User: The target is a bacterial BFD-like [2Fe-2S]-binding domain-containing protein: MLVCDCNDVMYDVIKEAVKKHGNNQEAIMEETEAGTVCECCLEVECDKVDLPLPLAIEKALEELAKT

The starting design is an 85-residue minibinder: GPPDYRIFIFIERKDGIYKADILLVDKDFSIVEKEKILVDSLEEAIEIGREKAEEMTKDFPEVVPLADEPLNENRYKIVYAVFEN

The two are predicted to dock like this:
């Protein structure tokens, strides 16, 4: 599940970063490089990815809360 | 049971402008419906964001608030759980 097209960041990488940083998009971007070259995935309307970063973070938070 | 949909209201401040994205999202985190607004204050973004969320969910029998909180100085989040039955 692609989250960032320019740096080829997948959902599983975002989920691991959410474990460390919680709901901190800026820290997640810094660790994963998501949205640091192009900013498409920072917008919820981005059509170049499967799951834009704001929603990827929310999905990860929900999955982690269930464990 | 788990909600059938969620509403996300993501508010971001940039250059004195508040952008609110209002999203109706399904169980798979796919966007079913969306609106975007630009306003000059956080209070207005929240007020209009809630109004749009209410319009998106007016035909659903149960809508439950899950979050309404700042994330940092430039980000605010509102979340509702939405149930069809």
């Amino acid at each position: 599940m692609l989250v960032c097209d320019c740096n080829d960041v997948m959902y599983d990488v975002i989920k691991e970063a959410v474990k460390k940083h919680g709901n901190n998009q800026e820290a997640i971007m810094e660790e994963t490089e998501a949205g640091t070259v192009c900013e498409c995935c920072l917008e919820v309307e981005c059509d170049k990815v499967d799951l834009p970063l704001p929603l990827a973070i929310e999905k990860a938070l929900e999955e982690l809360a269930k464990t | 049971g788990p909600p059938d949909y969620r509403i996300f209201i993501f508010i971001e401040r940039k250059d004195g402008i508040y952008k609110a994205d209002i999203l109706l999202v399904d169980k798979d985190f796919s966007i079913v419906e969306k609106e975007k607004i630009l306003v000059d204050s956080l209070e207005e973004a929240i007020e209009i964001g809630r109004e749009k969320a209410e319009e998106m969910t007016k035909d659903f029998p149960e809508v439950v608030p899950l979050a309404d909180e700042p994330l940092n100085e430039n980000r605010y989040k509102i979340v509702y759980a939405v149930f069809e039955n």

What does the site look like?

Model: The binder's strands and a loop cover a hydrophobic target patch of V44, P54 and L55. Around it lie the target's loop glutamates E43 and E45, its helical E26, E58 and E62, and polar N23 and Q25. All structures here are modelled, so every effect on binding is a prediction, not a measurement. Each variant edits the incumbent, the best binder so far.

User: Binder V25 grazes target L55, and loop residue F29 lies against target E58, K59 and E62. Could you check whether V25→I/F29→W makes a stronger partner?

Model: No, a predicted equivalent, so the incumbent stays. I25 sits against target L55, but W29 loses target E62, and contacts with target V44, N23 and E26 lapse elsewhere. Gains and losses may cancel.

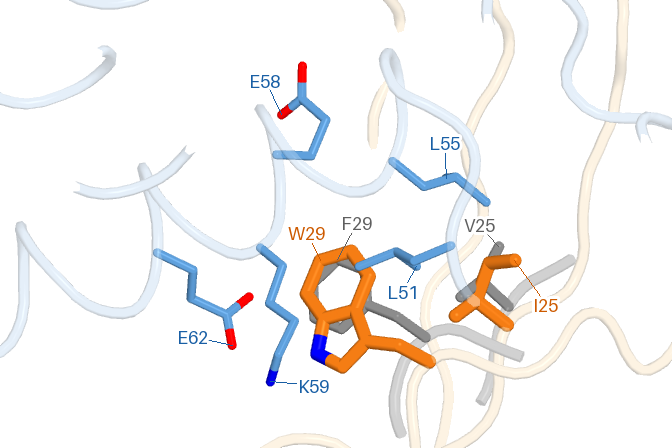
V25→I/F29→W beside target L55, E58, K59 and E62, with old side chains gray, new ones orange and target residues blue. Here and below, any dashes link polar atoms that lie close in one sampled model; the text counts only contacts that most of the models share.

User: I'm worried that F29→N, replacing that same ring, might wreck binding. Should I be?

Model: Yes, binding is predicted to worsen. N29 only brushes target L51, L55 and K59, probably being too small to cover the helix.

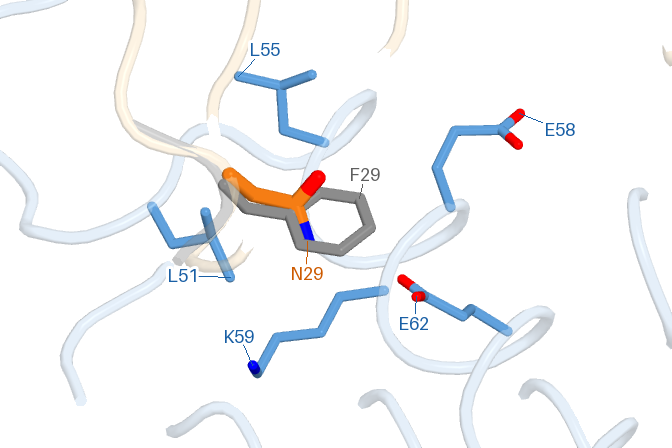
F29→N near target L51, L55 and K59.

User: Binder L71 rests on target N23. Is L71→K deleterious to binding?

Model: No, it is computed to be neutral and isn't kept. K71 still meets target N23, its carbon chain presumably standing in for leucine.

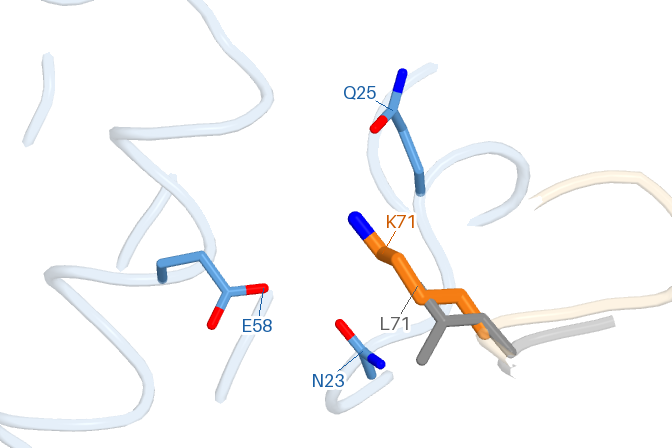
L71→K near target N23 and Q25.

User: Binder K36 forms a salt bridge with target E45. If K36→T were built, would it beat the incumbent?

Model: Probably not; they're predicted to be even. T36 has no lasting contact, but binder K19 picks up target E45, which may compensate.

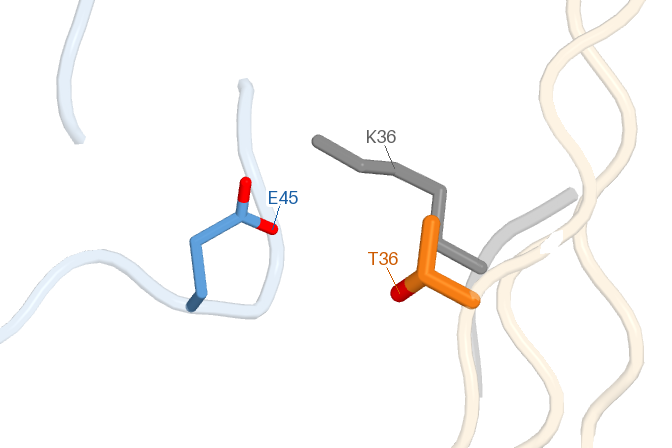
K36→T near target E45.

User: Binder N72 hydrogen-bonds to target E26. Does binding survive N72→Q intact?

Model: Yes, intact in the model, though unimproved. The longer Q72 bonds to the backbone of target N23 and touches target N24, apparently an even trade.

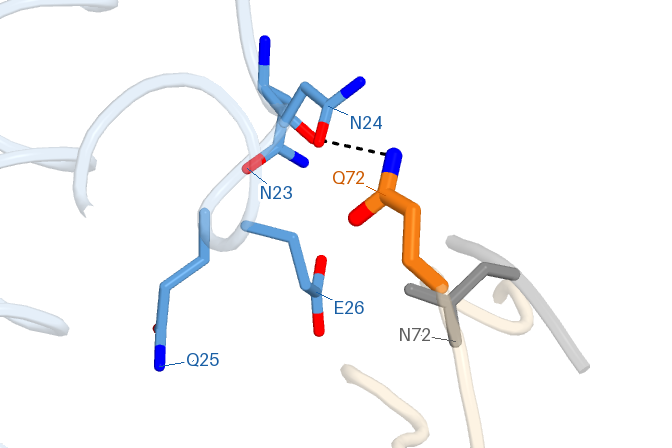
N72→Q near target N23, N24 and E26.

User: Binder F29 covers target E58, K59 and E62, while binder R75 touches target Q25 and pairs with E26. Does F29→L/R75→K reduce affinity?

Model: Yes, predicted affinity falls. The complex cannot be placed reliably, so contacts offer no explanation, and neither edit can be blamed alone.

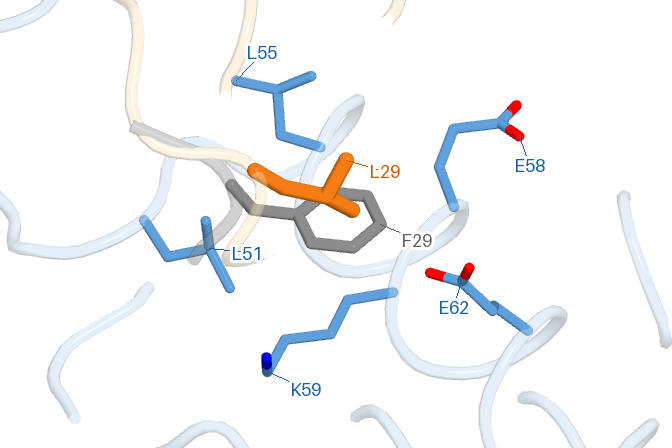
F29→L near target E58, K59 and E62.

User: Binder K34 skims target E45, and F29 still lies on the target helix. Could you check whether F29→Y/K34→H gives a stronger partner?

Model: Yes, a stronger predicted partner, and the new incumbent. Y29 keeps the ring's contacts, adds target L55 and hydrogen-bonds to target E62. H34 settles against target V44 and E45, while binder I31 leaves V44. Either the hydroxyl or the histidine could be responsible, or both.

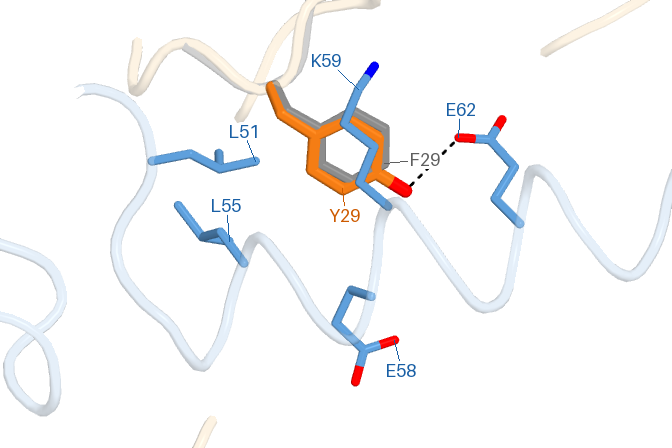
F29→Y near target L55, E58, K59 and E62.

User: Binder L23, on the second strand, contacts target V44. Should I worry that L23→V wrecks binding?

Model: No, it is expected to enhance it, and is carried forward. V23 still meets target V44, and binder K36 gains a salt bridge to target E43. Compact, strand-favoring valine may let the surfaces fit better.

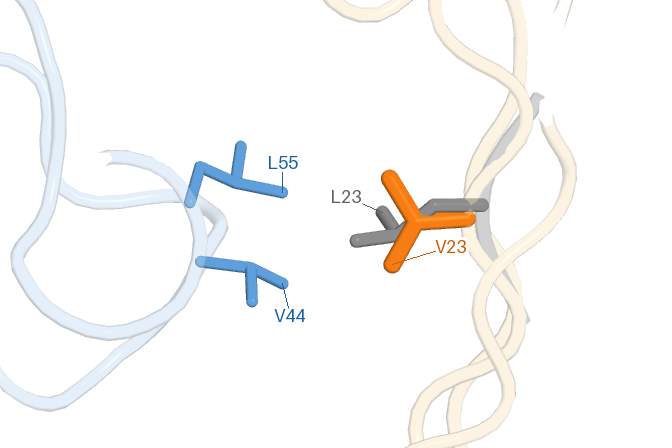
L23→V near target V44 and L55.

User: Binder K77 lies along target E58 and pairs with its charge. Is K77→R deleterious?

Model: No, it is predicted to be advantageous and joins the incumbent. R77 keeps the salt bridge without the packing. Arginine's broad charged group may suit the carboxylate better, though no added contact explains the gain.

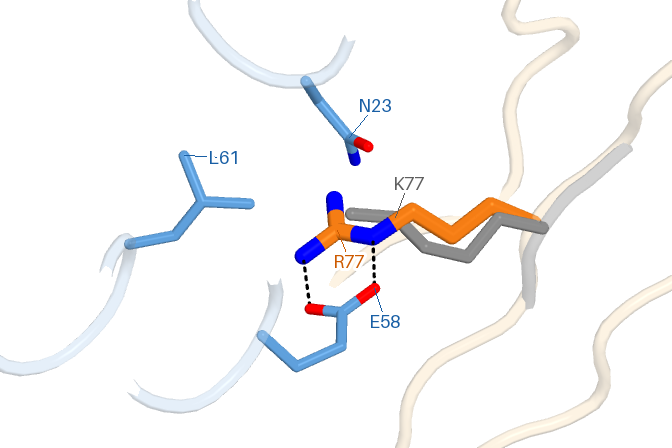
K77→R near target E58 and L61.

User: Binder R75 leans on target Q25 and E26, salt-bridging the latter. Would an R75→S variant beat the incumbent?

Model: Probably not; it is predicted to fall short. Serine seems too short to reach the target. Binder K36 also loses its bridge to target E43, and binder N72 its bond to target E26.

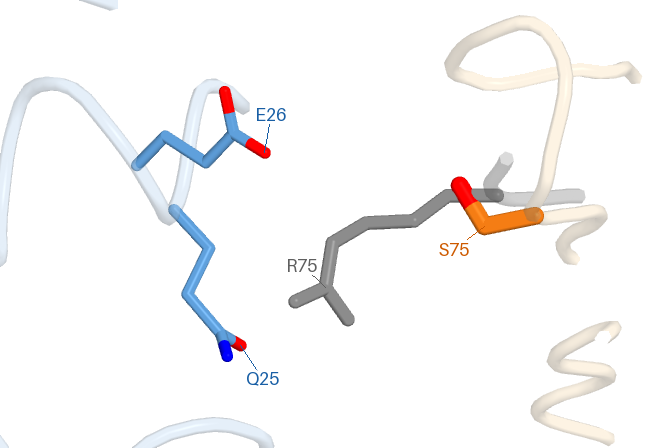
R75→S near target Q25 and E26.

User: Binder Y29 covers target E58 and K59 and hydrogen-bonds to E62. Does binding survive Y29→N intact?

Model: No, modelled binding weakens. N29 merely skims target L51, L55 and K59, and binder V25 comes off L55. A small polar group apparently cannot replace the ring.

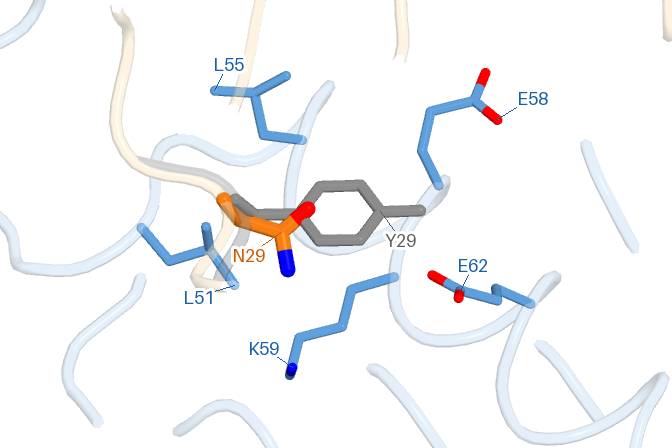
Y29→N near target L55, K59 and E62.

User: Binder K36 now bridges target E43 and E45. Does K36→R reduce affinity?

Model: No, computed affinity holds, and lysine stays. R36 makes the same bridges, suggesting either positive side chain serves.

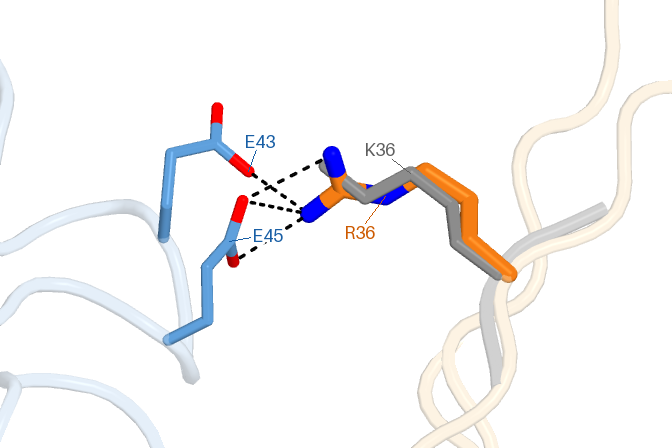
K36→R near target E43 and E45.

User: Binder F10, on the first strand, nestles among target V44, P54, L55 and E58. Could you check whether F10→Y makes a stronger partner?

Model: No, a weaker one by prediction. Y10 hydrogen-bonds to target E58 but loses L55, while binder V23 and R75 slip off target V44 and Q25, respectively. Accommodating the hydroxyl probably disturbs the hydrophobic fit.

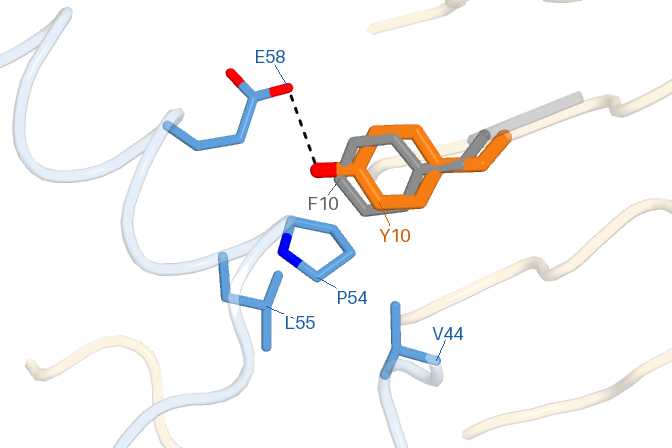
F10→Y near target V44, P54, L55 and E58.

User: Binder V23 sits against target V44. I'm worried V23→S might wreck binding. Should I be?

Model: No, it seems to leave predicted binding alone, and valine stays. S23 hardly reaches target V44, and binder F10 loses target L55. Small size may matter more here than hydrophobicity.

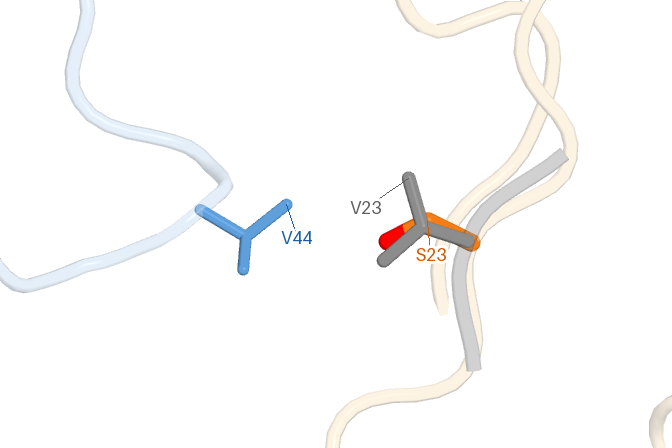
V23→S near target V44.

User: Binder F10 spans the target's hydrophobic patch and E58, and binder V25 touches target L55. Is F10→Q/V25→L deleterious?

Model: Yes, deleterious in the model. L25 keeps target L55, but Q10 retains only target P54. Binder F8 gains P54, while contacts with target E26, E43 and E62 thin out. Losing the ring is the likelier cause, though the edits aren't separated.

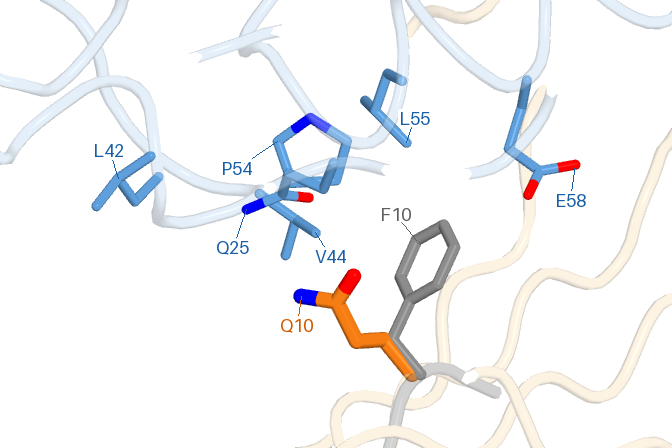
F10→Q near target V44, P54, L55 and E58.

User: Returning to binder V23, beside target V44, would V23→H beat the incumbent if built?

Model: Probably not; it is predicted to fall far short. H23 meets target L55 instead, and binder F10 and D21 also lose V44. Binder Y29 and I31 gain target L51 and P52, respectively, suggesting that the bulky ring shifts the interface.

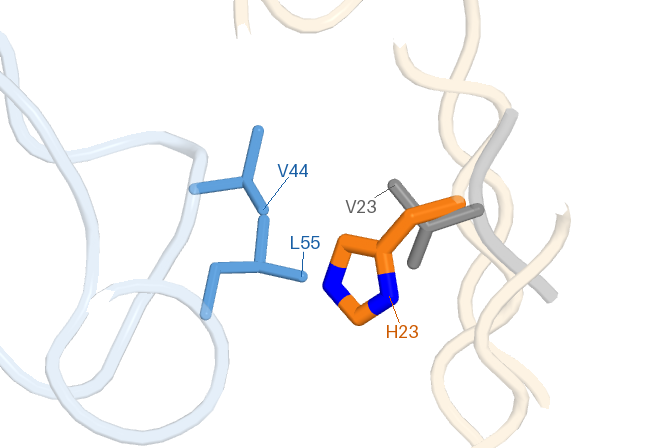
V23→H near target V44 and L55.

User: Binder loop residue I31 rests on target L55. Does binding survive I31→V intact?

Model: Yes, it is predicted to stay level, so the incumbent stands. V31 only grazes target V44 and L55, implying that this contact contributes little.

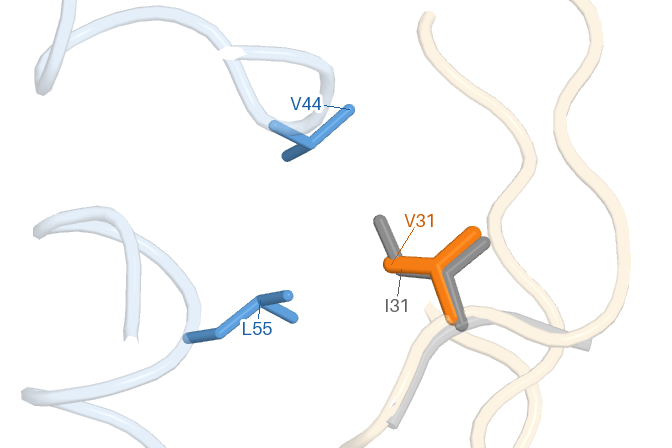
I31→V near target V44 and L55.

User: Which design is best overall?

Model: The one carrying L23→V/F29→Y/K34→H/K77→R, predicted to bind far better than the start: GPPDYRIFIFIERKDGIYKADIVLVDKDYSIVEHEKILVDSLEEAIEIGREKAEEMTKDFPEVVPLADEPLNENRYRIVYAVFEN

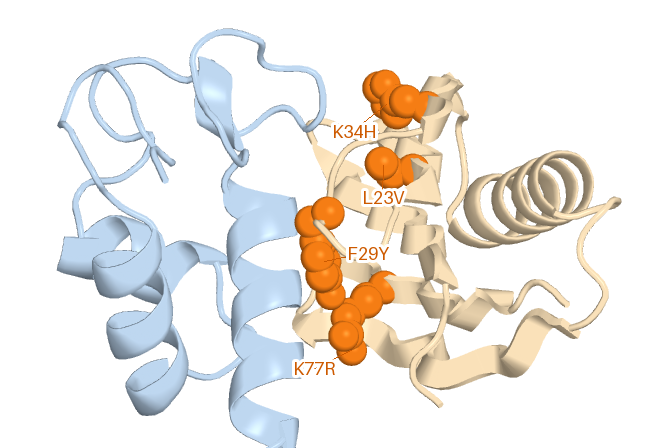
The final complex, with the target pale blue, the binder pale orange and side chains changed from the start as orange spheres.

User: What does this target want from a binder?

Model: The predictions favor a snug hydrophobic center ringed by positive charge. At binder position 10, they prefer phenylalanine over target V44, P54 and L55; even tyrosine does worse. Binder position 23 favors something small beside target V44: valine beats leucine, serine matches valine, and histidine is much worse. Binder position 29 favors an aromatic ring along target E58, K59 and E62, with the best result coming from Y29 together with H34.

Around the edge, they favor binder R75 facing target E26 and binder R77 facing target E58. Binder positions 31, 36, 71 and 72 tolerate the edits tried. For predicted binding, avoid bulk at binder position 23, added polarity at 10, and short polar side chains at 29 or 75.